Designing a minibinder for a Mucilaginibacter DUF4926 domain-containing protein

The target is a DUF4926 domain-containing protein from Mucilaginibacter, with this sequence: MNNEELIGQHVLVHPVLWDDPAEKNGEIGMITEADLADDVIRVKFEDQKYGFYGSDSLLVFRPSNDIYEQLKQNAGQLSAEQFKDLKNIALMLDYGKEPQLLKAMEMVRENPESLEDSMISLEDKLRNAEVRQVGR

The starting minibinder is: RRRRRRRRRLLFRFTLRLRGGRRLDATVTEDDDGNIVAEFHSADPDDDDDGDRVEIYIRYDPLTGRLAMASNADVSFDFILRVIREFRRLIR

Predicted structure:
């Protein structure tokens, strides 16, 4: 994945990023500039302000298959509502368009218990993409 | 309501020299949580009216490597990369 492929993607600023100079922890924004070599990502928010982050400070969705595996492995430990939310998120990832994907991210922001099961850092996503490319 | 009192320990200061002779003076501190905070201010002698505003603000957590930054100045992305690159070089 290269710099241009990131532009336009929505991300969630890590909710526990305390003392964010842009004060956007837990907010959703869109990537407008990226330099993976220096690990600097510029994010634009709904209020037209910008923040700049390393890739480990930004959350993106897991692949839907990983979410389905979480559902299978954790079914007995999830509430019925948690299970339903994760399943809906996975379906939105498989079949939704950009507005549905943004709404899914808003659902996770409002339900932090679903966060870990549905999202990973952008850093982890980039790392996982390299492993999968090597294993062709 | 009441702002939490921040305790910051000064680590060092430096000046970033830019194209056209523009300068940013940086103050680098460590807060109570071990985060490194860098505040960059314009040092341009002709730009003396907003001396109390931080133009660029970086927070860096050395334990996780997490970095966040905001700029009050309207600057290019390449300029931001240069600031961050210099900051990272100085903190190792």
């Amino acid at each position: 994945m290269n710099n241009e492929e990131l532009i336009g993607q929505h991300v969630l600023v890590h909710p526990v990023l305390w003392d964010d100079p842009a004060e956007k922890n837990g907010e959703i924004g869109m990537i407008t500039e990226a330099d993976l070599a220096d690990d600097v990502i510029r994010v634009k928010f709904e209020d037209q302000k910008y923040g700049f982050y390393g890739s480990d400070s930004l959350l993106v969705f897991r692949p839907s298959n990983d979410i389905y595996e979480q559902l299978k492995q954790n079914a007995g430990q999830l509430s019925a509502e948690q299970f339903k939310d994760l399943k809906n998120i996975a379906l939105m990832l498989d079949y939704g368009k950009e507005p549905q994907l943004l709404k899914a991210m808003e659902m996770v922001r409002e339900n932090p218990e679903s966060l870990e099961d549905s999202m990973i850092s952008l850093e982890d996503k980039l790392r996982n993409a390299e492993v999968r490319q090597v294993g062709r | 309501r009441r702002r939490r009192r921040r305790r910051r320990r000064l680590l060092f200061r430096f000046t970033l020299r830019l194209r056209g002779g523009r300068r940013l003076d940086a103050t680098v501190t460590e807060d109570d949580d071990g985060n490194i905070v860098a505040e960059f201010h314009s040092a341009d002698p002709d730009d003396d009216d907003d001396g109390d505003r931080v133009e660029i603000y970086i927070r860096y957590d050395p334990l996780t490597g997490r970095l966040a930054m905001a700029s009050n100045a309207d600057v290019s992305f390449d300029f931001i990369l240069r600031v961050i690159r210099e900051f990272r070089r100085l903190i190792r």

All structures and effects described here come from computation, and none was measured by experiment.

What does M69Q do to the starting binder, our first parent sequence? M69 lies on the binder's fifth strand, where it rests against the target's F52 and forms a backbone-to-backbone hydrogen bond with it. The result is a large predicted loss. Q69 hydrogen-bonds to the backbone of target F52 and Y53, but the binder shifts and its L67 loses a backbone bond to target G54. The polar amide probably competes with the pairing between the two backbones.

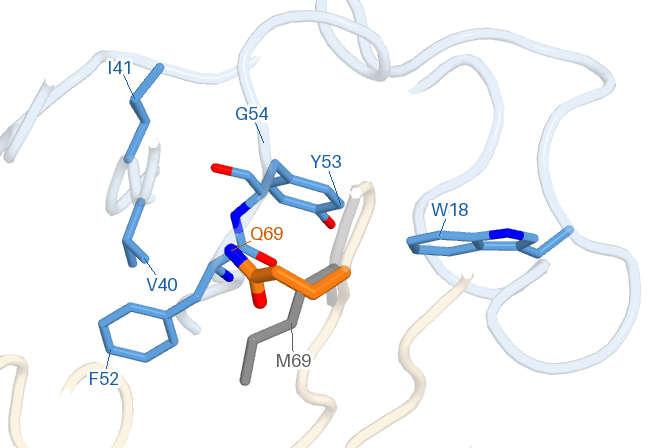
M69Q near target F52, Y53 and G54, with the old binder laid onto the new pose, the old side chain gray, the new one orange and target residues blue. In every panel, a dashed line is a polar contact in that particular model; some don't hold up in repeat predictions, and the text doesn't count them.

How does F77R fare in the binder's helix? F77 lies against target E33, A34, D35, V40, R42 and F52. The modelled interaction gets much weaker, and no reliable bound arrangement emerges. Despite the nearby acids, this patch seems to need a broad nonpolar surface, which arginine lacks.

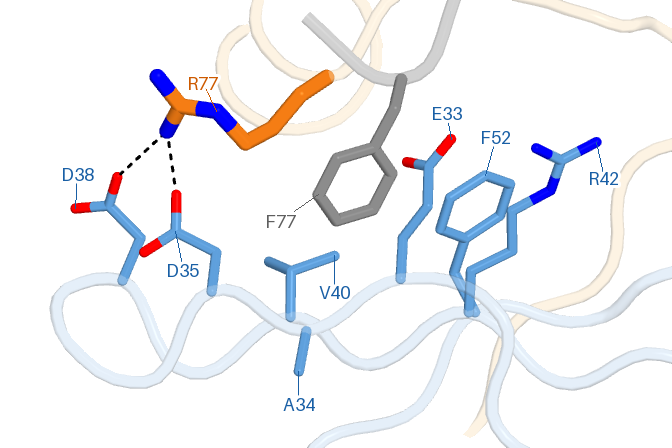
F77R with target E33, D35, V40, R42 and F52.

What about I58M together with R66Y? The binder's I58, on the fourth strand, only grazes target P21, while R66, on the fifth, leans on target D56. The prediction is essentially unchanged, so the parent sequence stays. M58 still grazes P21, and Y66 spreads over target H14, L17, D56 and S57. Binder L67 and D74 also pick up polar contacts, yet these additions bring no net benefit.

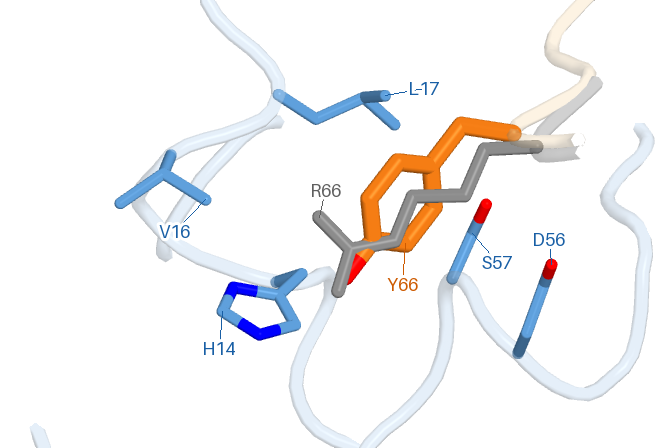
R66Y with target H14, L17, D56 and S57.

What happens when Y57M is paired with A68Y? The binder's Y57, on the fourth strand, brushes target P21, and A68, on the fifth, sits against target Y53. This round gives a large predicted loss. The binder shifts, with M57 settling on P21 and Y68 meeting target L17 instead of Y53. A tyrosine may be too big for the alanine's space, though neither mutation is tested alone.

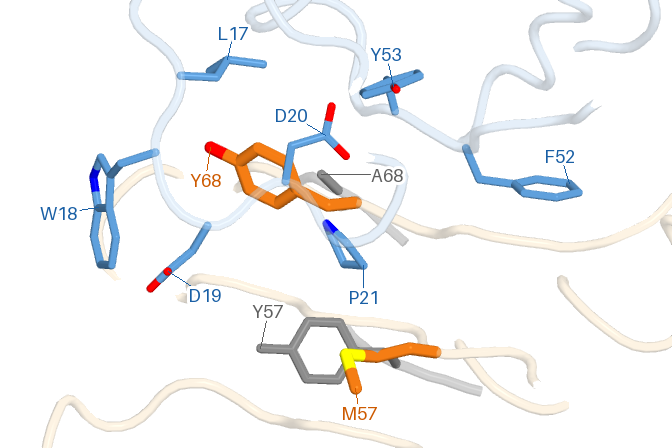
A68Y and Y57M with target L17, P21 and Y53.

How does the binder respond to Y57W with R85H? Y57 has only its light touch on target P21, whereas R85, in the helix, forms a salt bridge with target D38. The modelled interaction gets weaker. W57 sits more fully on P21, but H85 makes no lasting contact. Histidine is shorter than arginine and mostly uncharged, so the missing salt bridge is a plausible cause, although the tryptophan may contribute.

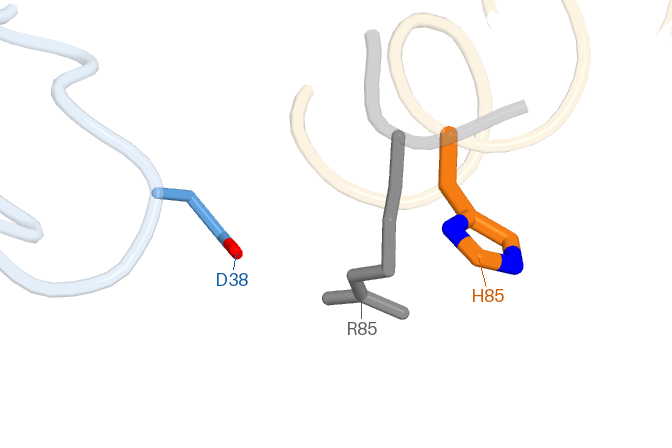
R85H with target D38.

What comes of combining L67F and L81P? The binder's L67, on the fifth strand, bonds through its backbone to target G54, and L81, in the helix, covers target D35 and V40. Together they produce a predicted loss. F67 lies against target V40, Y53 and G54, while P81 touches D35 and D38 and no longer reaches V40. Proline lacks the backbone hydrogen that a helix uses for bonding, which makes it the likelier culprit.

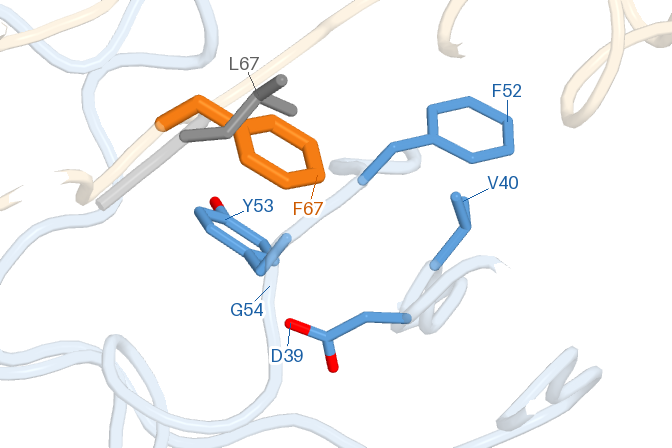
L67F with target V40, Y53 and G54.

And what does L67F do by itself, replacing the same leucine whose backbone bonds to target G54? It gives a predicted gain and enters the parent sequence. F67 contacts target V40, Y53 and G54 and makes a backbone hydrogen bond to S57, while neighbouring binder A68 now touches target D20. The larger ring probably fills this nonpolar patch better. The comparison also points to L81P as the cause of the previous loss.

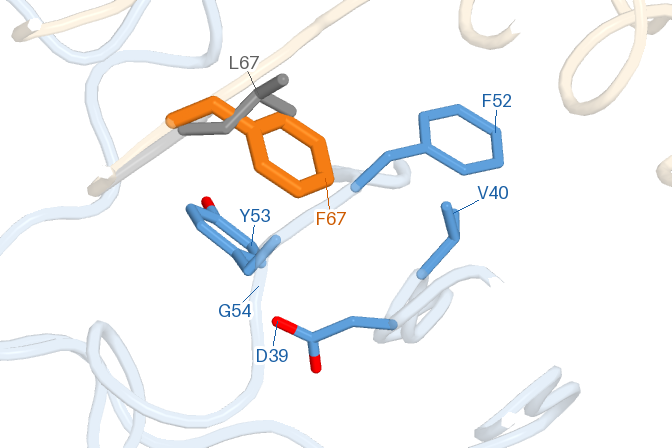
L67F alone, with target V40, F52, Y53 and G54.

What is the effect of R3Y with V37H? Neither the binder's R3, in the opening loop, nor V37, on the third strand, has any persistent contact with the target. The modelled interaction gets stronger, and both mutations join the parent sequence. Y3 still makes no lasting contact, and H37 just brushes target D19. A histidine could suit that acidic neighbour, but so faint a contact does not explain the gain or show which mutation is responsible.

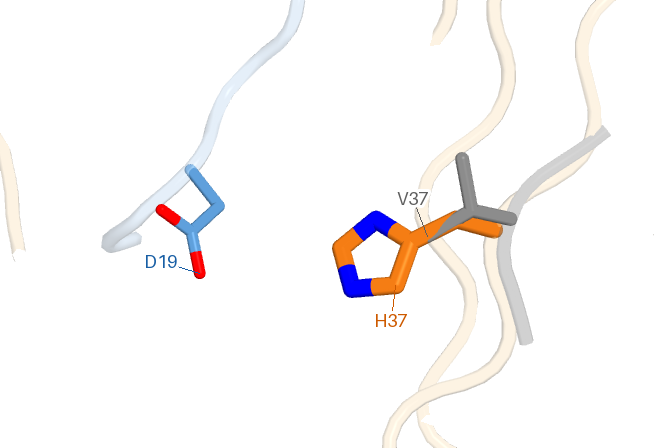
V37H with target D19.

How do N35V and H41V play out on the binder's third strand? Neither original residue engages the target consistently. There is no appreciable predicted change, and the pair is dropped. V35 reaches target W18, V41 stays out of contact, and binder R59 stops resting on target D19. The new contact and the lost one may offset each other.

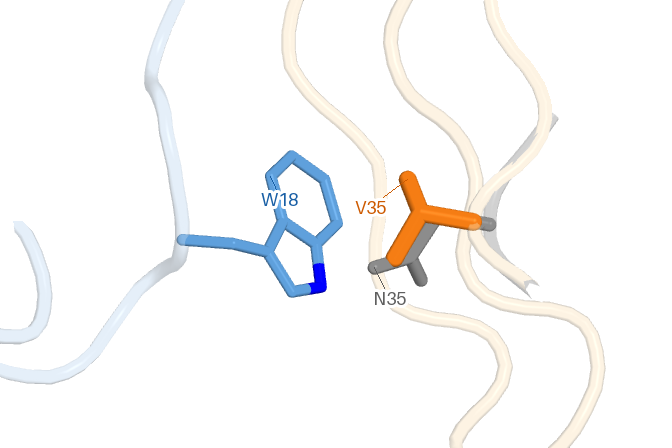
N35V with target W18.

What follows from R66N with M69Y? In the parent sequence, R66 forms a salt bridge with target D56, and M69 lies on target F52 and pairs with its backbone. The modelled interaction becomes far weaker. N66 still touches D56 and bonds to target E123, but without the salt bridge. Y69 moves onto target Y53 and G54, the binder shifts, and its contacts around target W18 and D19 rearrange. As with M69Q, disturbed strand pairing is a likely reason, though R66N may share the blame.

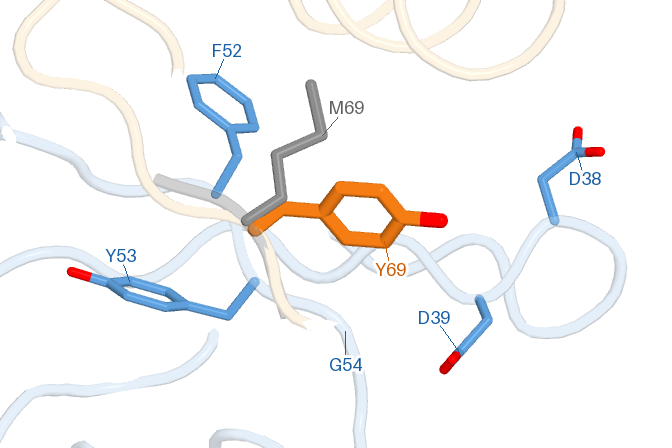
M69Y with target F52, Y53 and G54, the old binder laid onto the new pose.

What does R1S do at the very start of the binder, where R1 has no stable hold on the target? The predicted interaction stays level, and the parent sequence is kept. S1 forms no lasting contact either, so this loop position seems to contribute little.

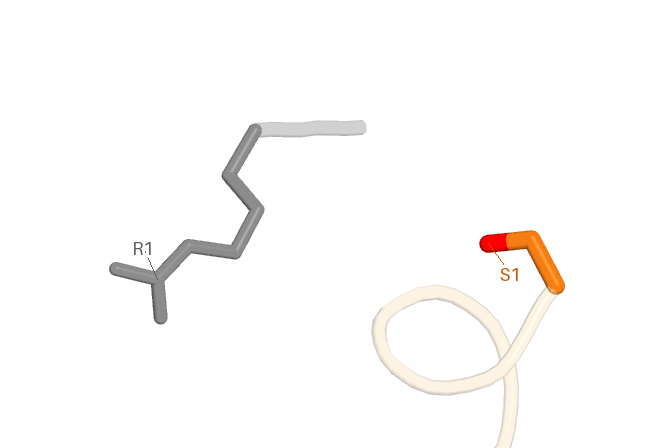
R1S with the old binder laid onto the new pose and no target residue near enough to draw.

What about reversing a charge with E39R? The binder's E39, on the third strand, makes no regular contact with the target. The prediction holds steady, and the mutation is set aside. R39 also fails to engage, which suggests that a positive charge adds little when it has no acidic partner within reach.

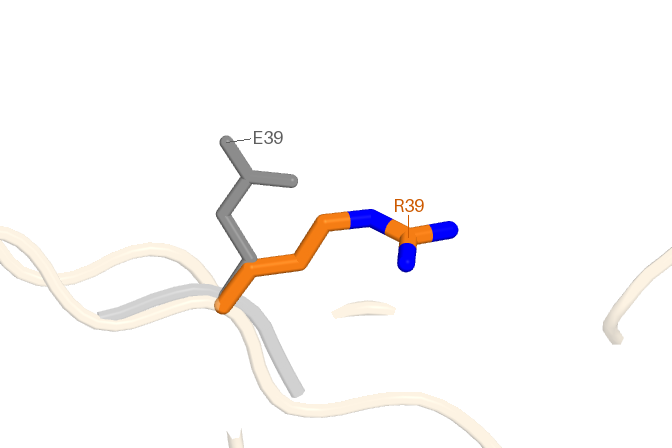
E39R, with no target residue near enough to draw.

How do A70I and R88Y fare together? The binder's A70, on the fifth strand, nestles against target P21 and A22, and R88, in the helix, hydrogen-bonds to the backbone of target D38. A large predicted loss follows. I70 keeps only A22, and Y88 has no lasting contact. Binder R59 also lets go of target P21, and A68 of target D20. The branched isoleucine may push this target loop away, although the lost arginine bond could matter too.

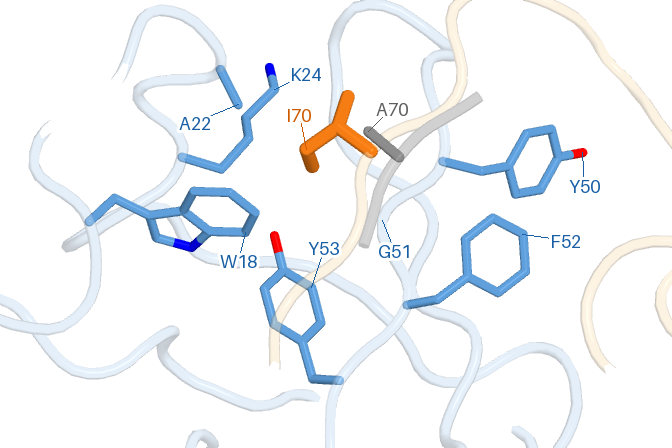
A70I with target A22, G51, F52 and Y53.

What happens with E55T, on the binder's fourth strand? E55 has no consistent partner on the target. The modelled interaction is about as strong as before, so the parent sequence stands. T55 likewise stays out of contact, which probably explains why removing the charge makes so little difference.

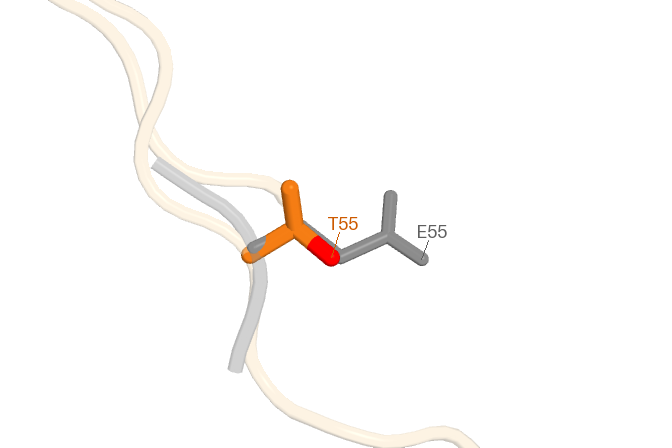
E55T, with no target residue close enough to show.

What if N35V is combined with R59M? The binder's N35 does not engage the target, while R59, on the fourth strand, rests on target D19 and P21 and hydrogen-bonds to the backbone of W18. This round brings a predicted gain, and both mutations are carried forward. M59 gives up the hydrogen bond but lies across target L17, D19 and P21, while V35 skims D19. A flexible nonpolar chain plausibly suits the leucine and proline. N35V brought no gain alongside H41V, which hints that methionine matters more, but R59M is never tested alone.

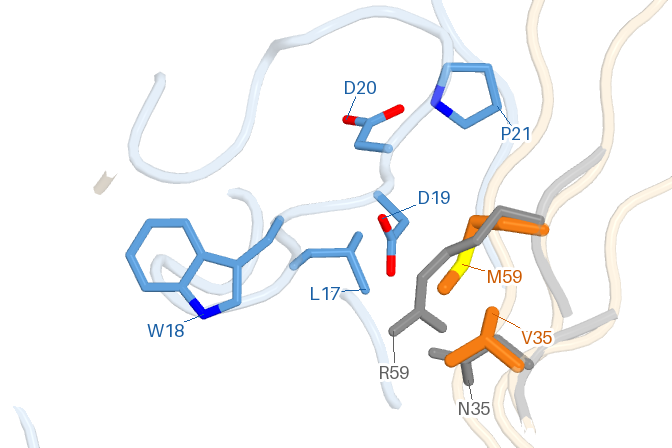
R59M and N35V with target L17, W18, D19 and P21.

How does the binder take Y3M with V35P? Its Y3 has no lasting target contact, and V35 only skims target D19. The predicted effect is neutral, and neither mutation is kept. M3 remains out of contact and P35 skims D19 just as valine does, so the exact side chains at these peripheral positions appear to matter little.

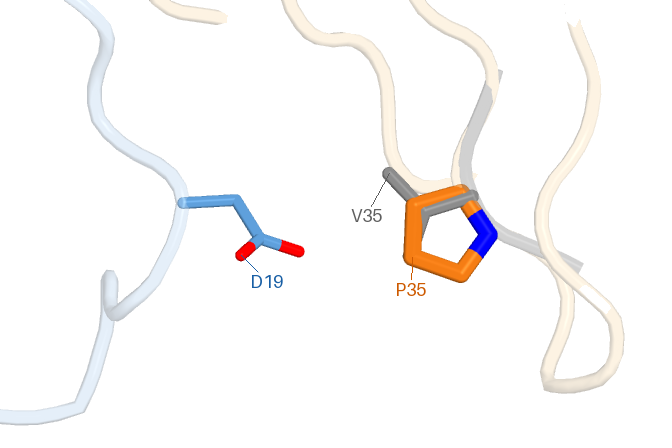
V35P with target D19.

What do R1N and R88W do together? In the current parent sequence, R1 rests on target W18, and R88 hydrogen-bonds to the backbone of target D38 and D39. The modelled interaction is largely unaffected, and the parent sequence is retained. Neither N1 nor W88 keeps a steady contact, so both arginines appear dispensable. That makes A70I the more likely source of the earlier loss with R88Y.

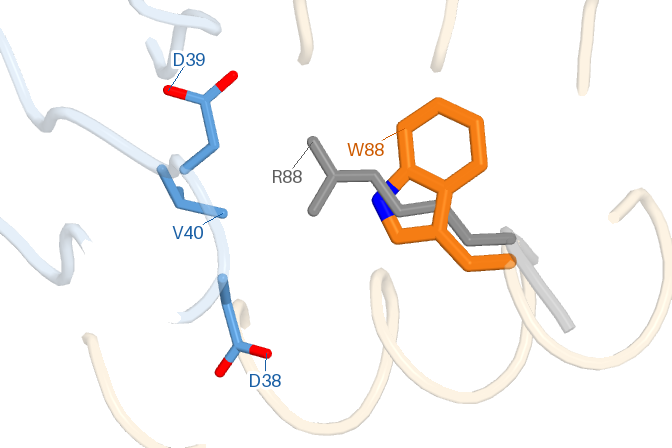
R88W with target D38, D39 and V40.

The best design carries R3Y, N35V, V37H, R59M and L67F. It shows a large predicted gain over the start, and its interface is modelled with confidence. Its sequence is: RRYRRRRRRLLFRFTLRLRGGRRLDATVTEDDDGVIHAEFHSADPDDDDDGDRVEIYIMYDPLTGRFAMASNADVSFDFILRVIREFRRLIR

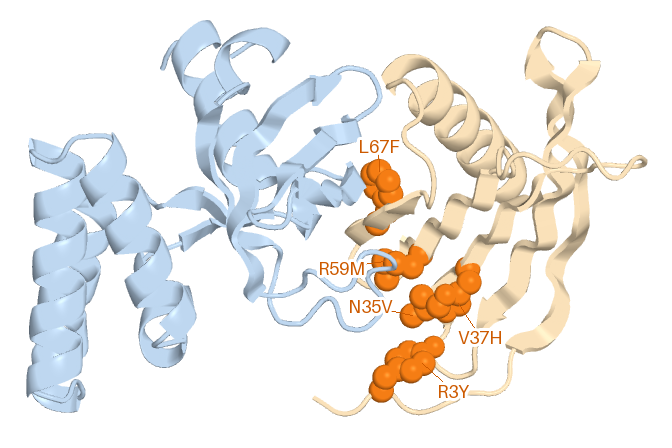
The final complex, with the target pale blue, the binder pale orange and the side chains that differ from the start as orange spheres.

Against this target, the predictions favor a binder strand that pairs with the backbone at target F52 and G54. On that strand they favor phenylalanine at binder position 67, against target Y53 and G54, and methionine at 69, over target F52. Small alanines at 68 and 70 appear to suit the space beside target D20, P21, A22 and Y53, although larger residues there are tried only in pairs. Methionine at 59 is a plausible match for target L17 and P21, and position 66 accepts arginine or tyrosine beside target D56.

In the binder's helix, the predictions favor an aromatic F77 and nonpolar I80, L81 and I84 over the patch around target V40 and F52, probably helped by R85 pairing with target D38. Binder positions 1, 3, 35, 39, 55 and 88 look more tolerant. The models argue against arginine at 77, proline at 81, glutamine at 69 and probably bulkier side chains at 68 through 70, where extra size seems to disturb the fit against the target's strand and the loop nearby.